# Mutating a nanobody against a putative Rhodobacterales kinase

The binder covers a mostly helical surface where leucines lie among many glutamates and aspartates. The target is a putative kinase from Rhodobacterales, possibly just one domain of it, and the binder is a 116-residue nanobody. All structures and outcomes here are predictions, untested by experiment.

Target sequence: MSAPMHSEKLREGLQALRDGFLERVTARCLAIEGILAELDGSDEGHVAEADREAIQQHAHKTAGVAATFGFSVLGEKALAVEQLMTRADGTLPWSVARPEIEALLDEMEDALDEFS

Starting nanobody: EVQLVESGGGLVQAGGSLRLFCAASGFLLSESITAWLRQAPGKRREWVALILPSGITLYADSVKDRFTISRDNAKNTVSLQMNSLKPEDTAIYFCARRSRKEPSLWGQGTQVTVSS

Co-folded model of the target and the binder:
């Protein structure tokens, strides 16, 4: 099947899926980055309930996107962060949470570079 | 020294336009994911627009078709053209760069106030 109109519509559909993936992962990455930026580089203190809930939701949705596109490592890191936030009880230190969150952010960036 | 500096903020009436600039030193914006985020009083930072190294741009639904992000590689700047401004667009606007395995780099922010 050479490059007829049918092949062009398939290519356009794949582009739309790629753009949607890039948007969702990038939006989640930047949302989490915004939360971390408010810490001003300090790991003192613990994860507040509002931050815990937001990060949990972003990690959950990232895991869904990762599963859709078969990114196993991204999915693994997203699940780890989601589980960490789910089990937090108001005493989770940022010094424990931040390294796990940074690992997730690194995998989000790797997925974006690989997909784009 | 690596830094981002925002400029162009100010007071504007609803329906008006404003252009923000983000100037980078110490690294090339053409090799980074660069974004605009904003933080309204009492709210979390939210992403507004981003531009990938490839030149692909993405926008939050709330600003789509009103805001345009662009990059000038010769000047090493990213800009945000904001048209049809609404009071809801009032916020501190931040320029950010995502860097692998390091915290994202943020500017100091520039205030945009849209009067009704």
């Amino acid at each position: 099947m050479s490059a007829p109109m049918h092949s062009e519509k398939l290519r356009e559909g794949l582009q739309a899926l790629r753009d949607g993936f890039l948007e969702r992962v990038t939006a989640r990455c930047l949302a989490i980055e915004g939360i971390l930026a408010e810490l001003d580089g300090s790991d003192e203190g613990h994860v507040a309930e509002a931050d815990r809930e937001a990060i949990q939701q972003h990690a959950h949705k990232t895991a869904g996107v990762a599963a859709t596109f078969g990114f196993s490592v991204l999915g693994e890191k997203a699940l780890a962060v989601e589980q960490l936030m789910t089990r937090a009880d108001g005493t989770l230190p940022w010094s424990v949470a931040r390294p796990e969150i940074e690992a997730l952010l690194d995998e989000m960036e790797d997925a974006l570079d690989e997909f784009s | 020294e690596v830094q981002l500096v925002e400029s162009g903020g100010g007071l504007v009436q609803a329906g008006g336009s404003l252009r923000l600039f983000c100037a980078a030193s110490g690294f090339l914006l053409s090799e980074s994911i660069t974004a605009w985020l904003r933080q309204a009083p009492g709210k979390r930072r939210e992403w507004v627009a981003l531009i990938l190294p490839s030149g692909i741009t993405l926008y939050a639904d709330s600003v789509k078709d009103r805001f345009t992000i662009s990059r000038d590689n010769a000047k090493n700047t990213v800009s945000l053209q904001m048209n049809s401004l609404k009071p809801e667009d009032t916020a501190i606007y931040f320029c950010a760069r995502r860097s692998r395995k390091e915290p994202s780099l943020w500017g100091q922010g520039t205030q945009v106030t849209v009067s009704s």

Numbering is sequential along each chain, with no antibody scheme applied. Mutations are always in the binder, and each variant is built on and compared with the best design so far.

## R100S/S104A

With R100S/S104A in CDR3, the modelled interaction gets weaker. Arg100 starts with a salt bridge to target Asp110 and hydrogen bonds to Asp106 and Glu109, while Ser104 hydrogen-bonds to target Glu33. The variant has no reliable placement, plausibly because it gives up both a positive charge and the hydroxyl at 104.

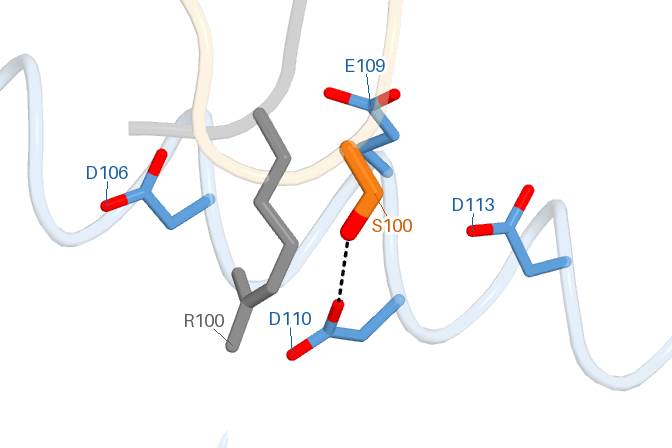
R100S near target Asp106, Glu109 and Asp110, with the old side chain gray, the new one orange and target residues blue. Only one of the repeated predictions is pictured each time, with dashes for its possible hydrogen bonds; the discussion ignores those that don't recur across predictions.

## I56V/R98Y

I56V/R98Y ranks lower. Ile56 in CDR2 only grazes target Arg18, but Arg98 in CDR3 forms salt bridges with target Glu33, Asp106 and Glu109. No dependable pose emerges, and losing that charge is the likelier cause.

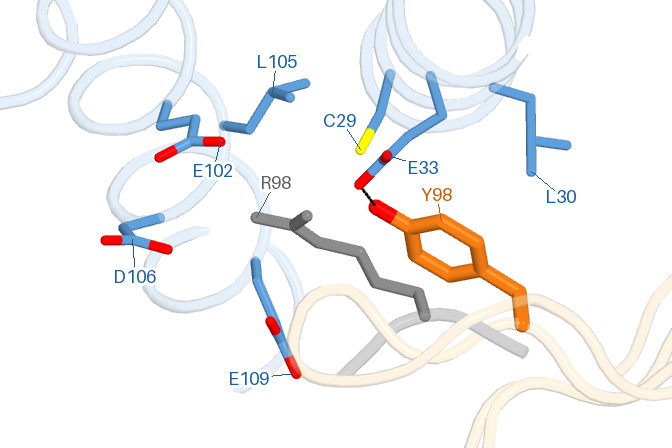
R98Y among target Glu33, Leu105, Asp106 and Glu109.

## L58Q/R100E

L58Q/R100E also weakens the modelled interaction, leaving the binder's position uncertain. Leu58 in CDR2 normally rests against target Leu22 and Glu23. Glutamine makes that spot more polar, while Glu100 would bring a negative charge toward target Asp106 and Asp110. Either could hurt.

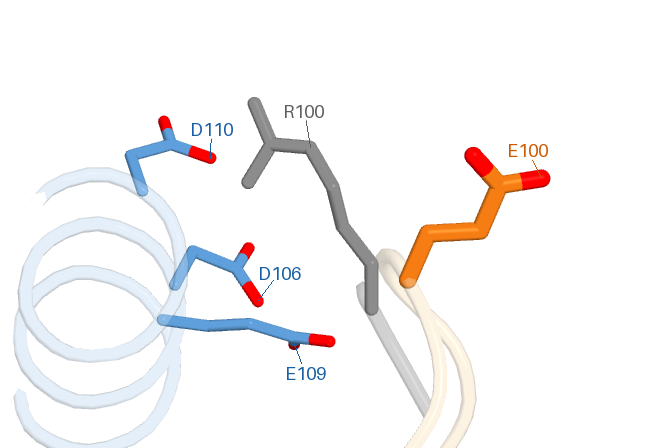
R100E laid onto the earlier design's pose, near target Asp106, Glu109 and Asp110.

## L50K/S104A

L50K/S104A ranks about level. In CDR2, Leu50's contacts with target Thr26 and Leu30 give way to salt bridges from Lys50 to Glu33 and Glu109. The pose shifts, Ala104 lacks the serine's hydrogen bond, and binder Ala35 leaves target Leu30. Gains and losses appear to cancel, and the starting design stays.

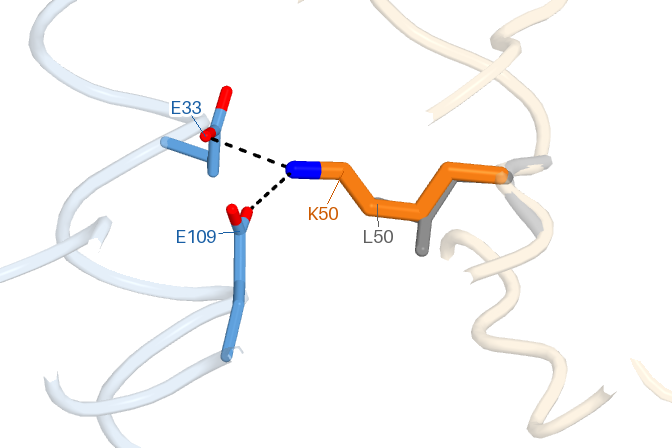
L50K with the old binder laid onto the new pose, beside target Glu33 and Glu109.

## L58H/Y59Q

The CDR2 pair L58H/Y59Q leaves the modelled interaction essentially unchanged and is not kept. His58 retains contact with target Leu22 and trades Glu23 for Asp19. Position 59 only brushes target Glu23 with either side chain, so little seems to be at stake there.

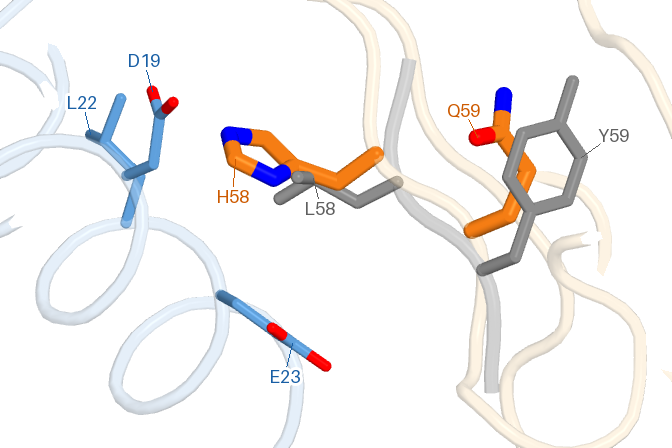
L58H and Y59Q beside target Asp19, Leu22 and Glu23.

## R98Y/S99D

R98Y/S99D, both in CDR3, ranks lower. Tyrosine cannot reproduce Arg98's salt bridges, and aspartate adds negative charge where Ser99 skims target Glu109. The binder finds no trustworthy pose, as might be expected of a more negative loop facing an acidic patch.

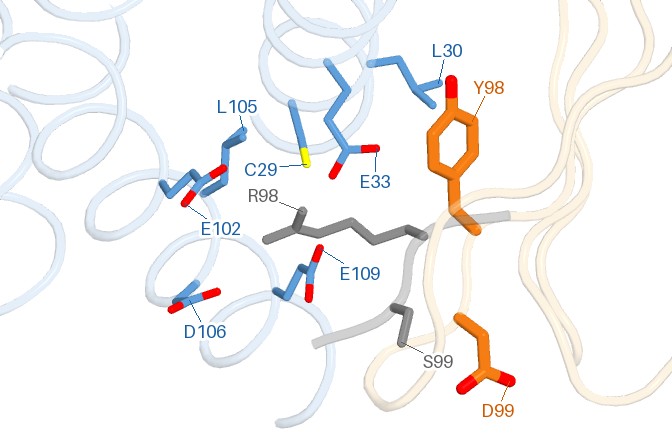
R98Y and S99D near target Glu33, Asp106 and Glu109.

## L52W/I56Y

For L52W/I56Y in CDR2, the modelled interaction is weaker. Leu52 has no persistent contact beforehand, and Ile56 hardly reaches target Arg18. Two large rings may crowd the interface, but with no reliable pose, the contacts cannot explain the result.

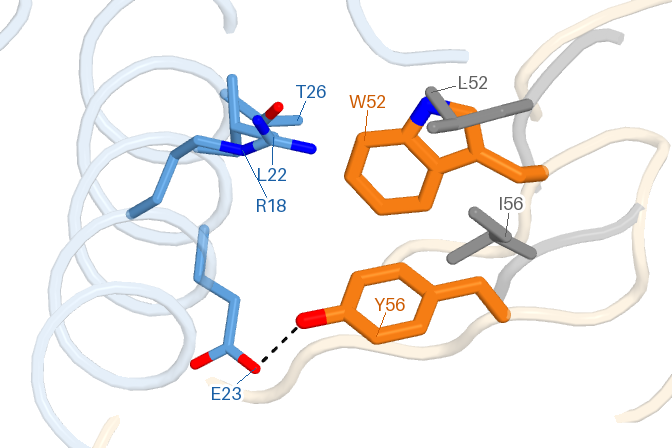
L52W and I56Y near target Arg18, Leu22, Glu23 and Thr26.

## L50I/K101G

L50I/K101G ranks higher and becomes the best design so far. Ile50 keeps leucine's contacts with target Thr26 and Leu30, and binder Leu58 now reaches Thr26 too. In CDR3, Lys101's backbone hydrogen bond to target Asp106 fades to a light touch with glycine. A better hydrophobic fit or a freer loop could be responsible, though the contacts show no clear cause.

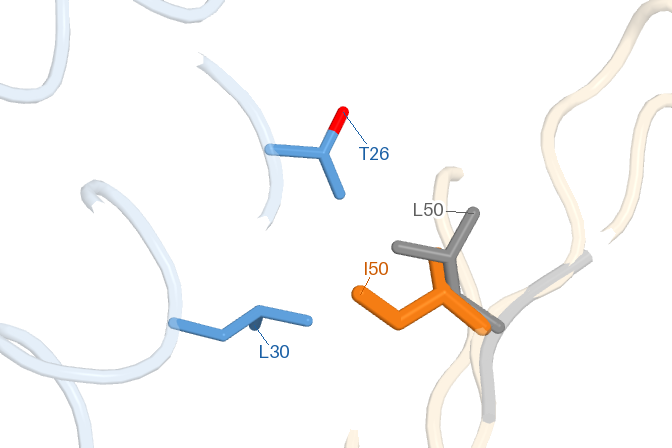
L50I against target Thr26 and Leu30.

## P53K/S104T

P53K/S104T makes the modelled interaction much stronger, and both mutations carry forward. Pro53 in CDR2 has no lasting contact, whereas Lys53 lies against target Asp113 and forms a salt bridge with it. Thr104 preserves the hydrogen bond to target Glu33 and adds packing, presumably through its methyl group.

Binder Leu52 also gains contact with target Leu112, and binder Ser54 hydrogen-bonds to target Ser116. The broader CDR2 footprint may matter as much as the charge, but the two mutations cannot be credited separately.

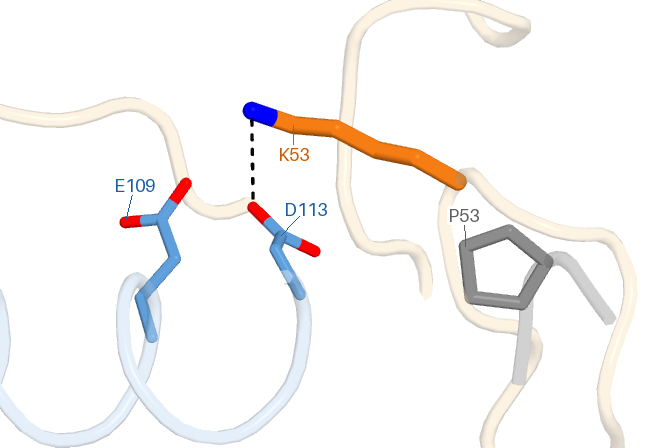
P53K near target Glu109 and Asp113.

## A35G/L58S

A35G/L58S ranks far lower. Ala35 in CDR1 touches target Leu30, a contact that glycine loses. Leu58 covers target Leu22 and Thr26, while serine only grazes Glu23 and Thr26. Binder Trp47 loses Thr26 as well. Both mutations remove nonpolar surface, which probably loosens the hydrophobic part of the interface.

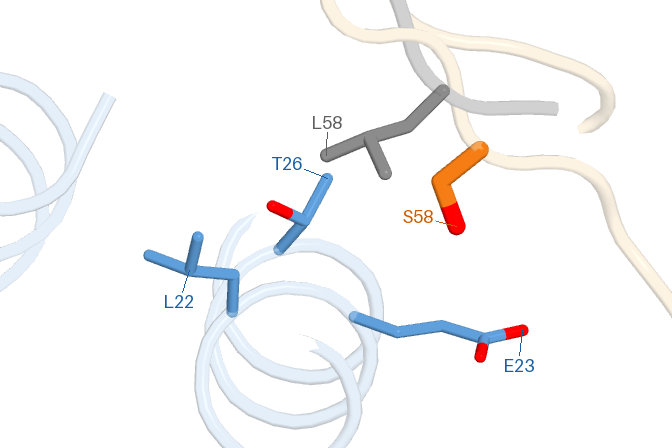
L58S beside target Leu22, Glu23 and Thr26.

## S32H/I33W

With S32H/I33W in CDR1, the modelled interaction strengthens, giving a new best design so far. Ile33 contacts target Glu109 and Leu112; the broader Trp33 spans Leu30, Glu33 and Glu109. His32 adds just a faint touch on target Glu109, so the tryptophan is the likelier contributor.

Three salt bridges disappear, from binder Lys53, Lys64 and Arg98 to target Asp113, Glu23 and Glu109 respectively. Good packing can apparently outweigh several ion pairs.

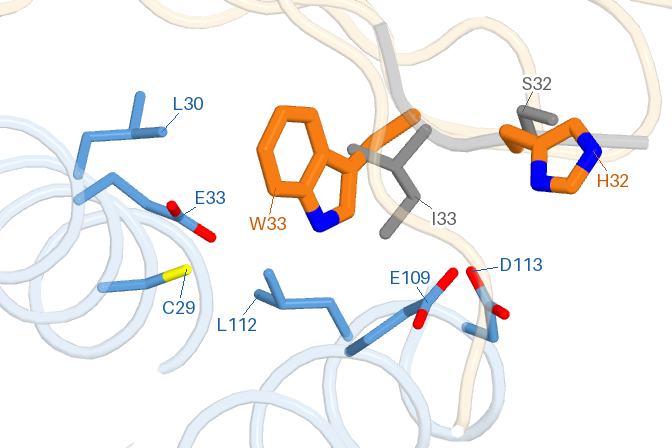
S32H and I33W near target Leu30, Glu33, Glu109 and Leu112.

## R100H/T104K

R100H/T104K ranks lower. Arg100 by now has salt bridges to target Glu107 and Asp110. Histidine replaces these with a hydrogen bond to Asp110 and keeps the backbone bond to Glu109. Lys104 swaps threonine's hydrogen bond for a salt bridge to target Glu33, but binder Trp106 loses contact with that glutamate. The new ion pair does not seem to cover the losses.

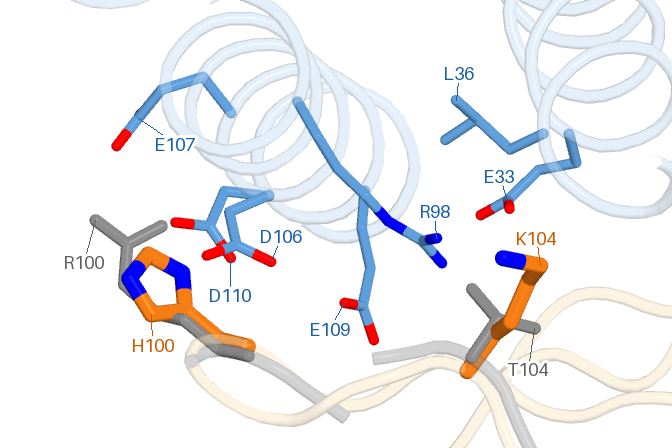
R100H and T104K near target Glu33, Asp106, Glu107 and Asp110.

## R100Y/P103H

R100Y/P103H makes no appreciable difference to the ranking and is not adopted. Tyr100 lies against target Asp106 and Asp110, hydrogen-bonds to Glu107 and keeps the backbone bond to Glu109. His103 sits more firmly against target Glu102 than proline does. In this pairing, position 100 can do without a charge, perhaps because tyrosine is long and polar enough to reach the same residues.

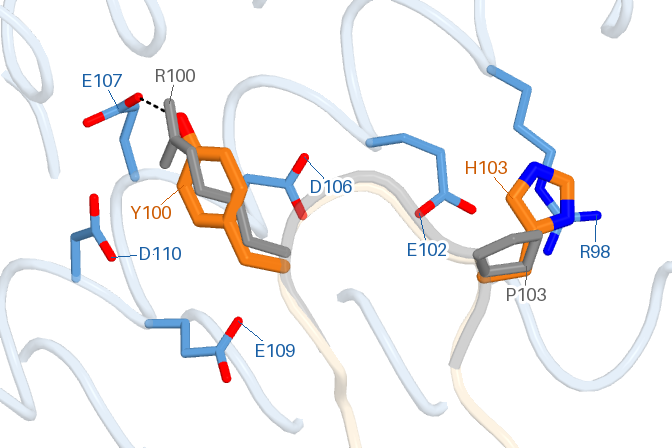
R100Y and P103H near target Glu102, Asp106, Glu107 and Asp110.

## K53N/R98Y

Under K53N/R98Y, the modelled interaction gets much weaker. The variant removes Lys53, which lies against target Asp113, and Arg98, now bridging target Glu33, Glu102 and Asp106. Tyr98 has left the binder without a credible pose alongside three different partner mutations, which points to the arginine as an anchor.

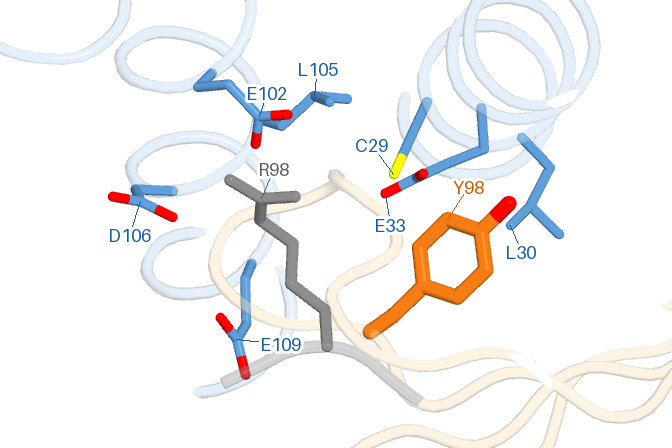
R98Y laid onto the earlier design's pose, among target Glu33, Glu102 and Asp106.

## R98K/T104F

R98K/T104F ranks lower. Lys98 forms salt bridges with target Asp106 and Glu109, but lacks arginine's links to Glu33 and Glu102. Phe104 touches target Leu30 and Glu33 without threonine's hydrogen bond, and CDR2 loses contacts with target Leu112 and Ser116. Arginine's broad guanidinium may join these acids better than a single amine, although the phenylalanine could share the blame.

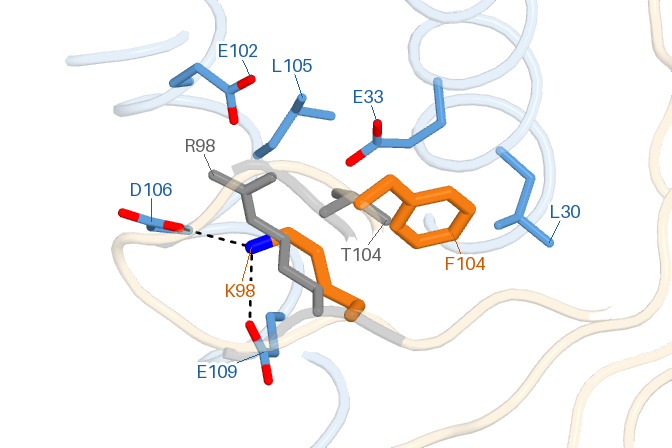
R98K and T104F near target Leu30, Glu33, Asp106 and Glu109.

## A35I/K53Y

A35I/K53Y greatly weakens the modelled interaction. Ile35 still meets target Leu30, but binder Trp33 leaves that leucine for Cys29, Leu112 and Asp113. Tyr53 scarcely reaches target Asp113, and binder Gln39 loses its hydrogen bond to target Glu38. The extra bulk at 35 may displace the tryptophan, though the loss of lysine could matter too.

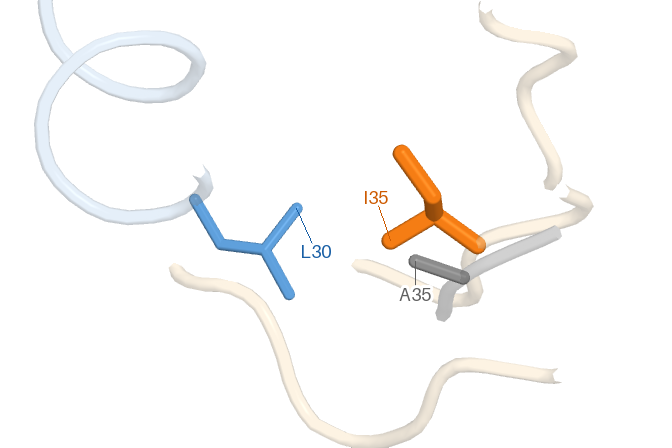
A35I against target Leu30.

## L52W/P103F

L52W/P103F drops far down the ranking. Trp52 trades leucine's contact with target Leu112 for Leu22, Thr26 and Ser116, while binder Trp47 loses Thr26 and binder Ser54 loses its bond to Ser116. Phe103 leans on target Glu102, which proline only skims. The rings make new contacts, but the one at 52 seems to disturb its neighbors.

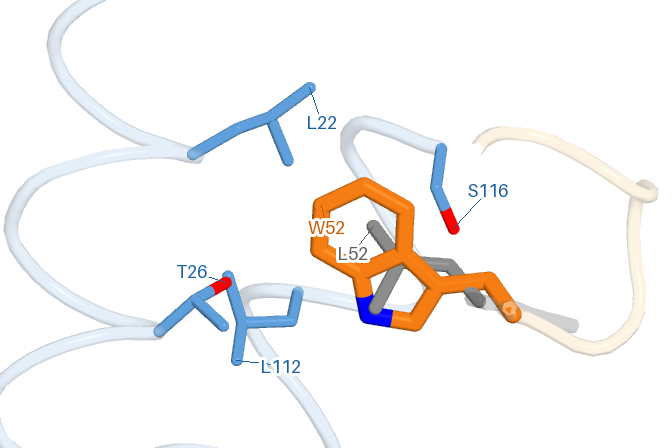
L52W among target Leu22, Thr26, Leu112 and Ser116.

## L52T/T104N

With L52T/T104N, the modelled interaction is far weaker. The shorter Thr52 loses target Leu112, and Asn104 keeps the hydrogen bond to target Glu33 without threonine's packing. Binder Trp33 and Ala35 both leave target Leu30. Lys53 regains its salt bridge to target Asp113, apparently too little to offset the lost nonpolar contact.

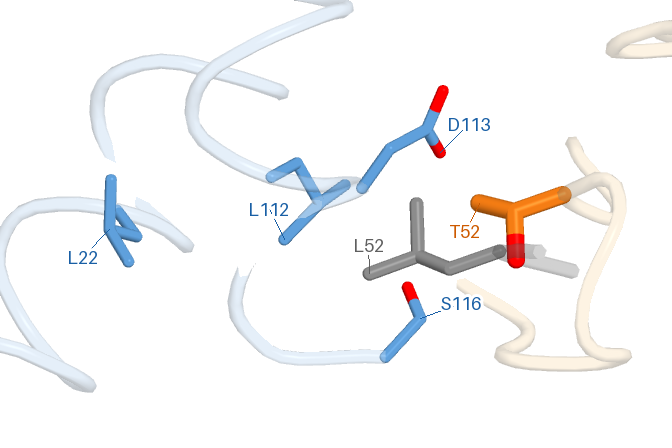
L52T near target Leu22, Leu112, Asp113 and Ser116.

## I50F/K53R

I50F/K53R ranks lower. Phe50 adds target Leu112 to isoleucine's contacts with Thr26 and Leu30, and Arg53 forms a salt bridge with target Asp113, which lysine only rests against. However, the hydrogen bonds from binder Ser54 to target Ser116 and from Arg100's backbone to target Glu109 vanish. The larger side chains may nudge the loops out of place.

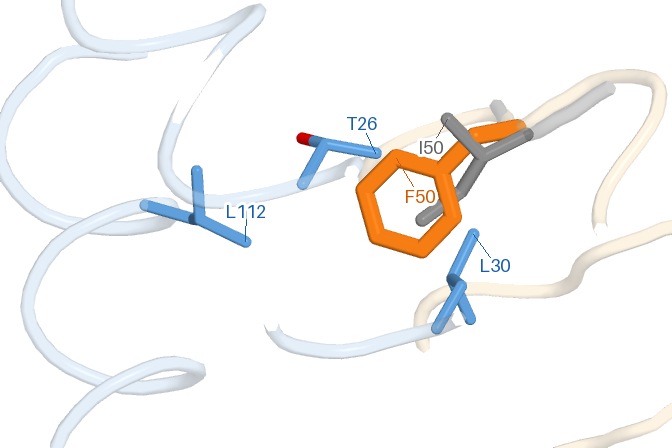
I50F beside target Thr26, Leu30 and Leu112.

## The resulting design

The overall best carries S32H/I33W/L50I/P53K/K101G/S104T. It ranks far higher than the start, and its interface is predicted with confidence.

Final sequence: EVQLVESGGGLVQAGGSLRLFCAASGFLLSEHWTAWLRQAPGKRREWVAIILKSGITLYADSVKDRFTISRDNAKNTVSLQMNSLKPEDTAIYFCARRSRGEPTLWGQGTQVTVSS

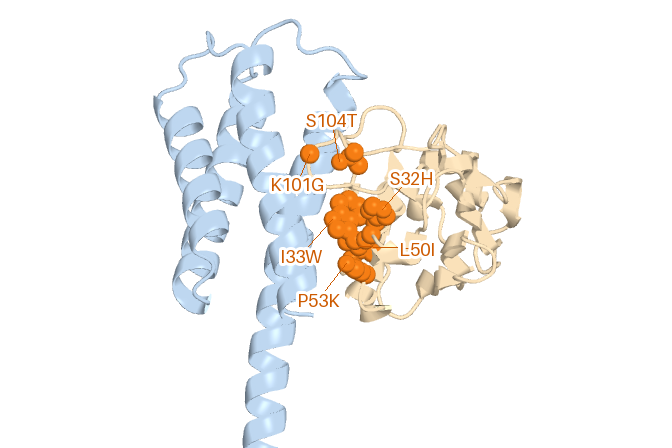
The whole final complex, with the target pale blue, the binder pale orange and side chains that differ from the start as orange spheres.

## What this target wants from a binder

The predictions favor closely fitted hydrophobic side chains over target Leu22, Thr26, Leu30 and Leu112. The binder supplies Trp33, Ala35, Trp47, Ile50, Leu52 and Leu58. Size appears to matter, since variants with smaller or larger residues at 35 or 52 all rank lower.

For the target's acids, the predictions favor Arg98 between Glu33, Glu102 and Asp106, and a long polar side chain at 100, arginine or possibly tyrosine. Thr104 offers both a hydrogen bond and packing to target Glu33. At the edges, binder Lys53 and Ser54 meet target Asp113 and Ser116, while framework Gln39 and Arg44 engage target Glu38 and Asp51.

Because mutations come in pairs, these preferences are inferences. They argue against replacing Arg98, adding acids to CDR3, putting tryptophan at 52, or giving up the packing around target Leu30 for another salt bridge.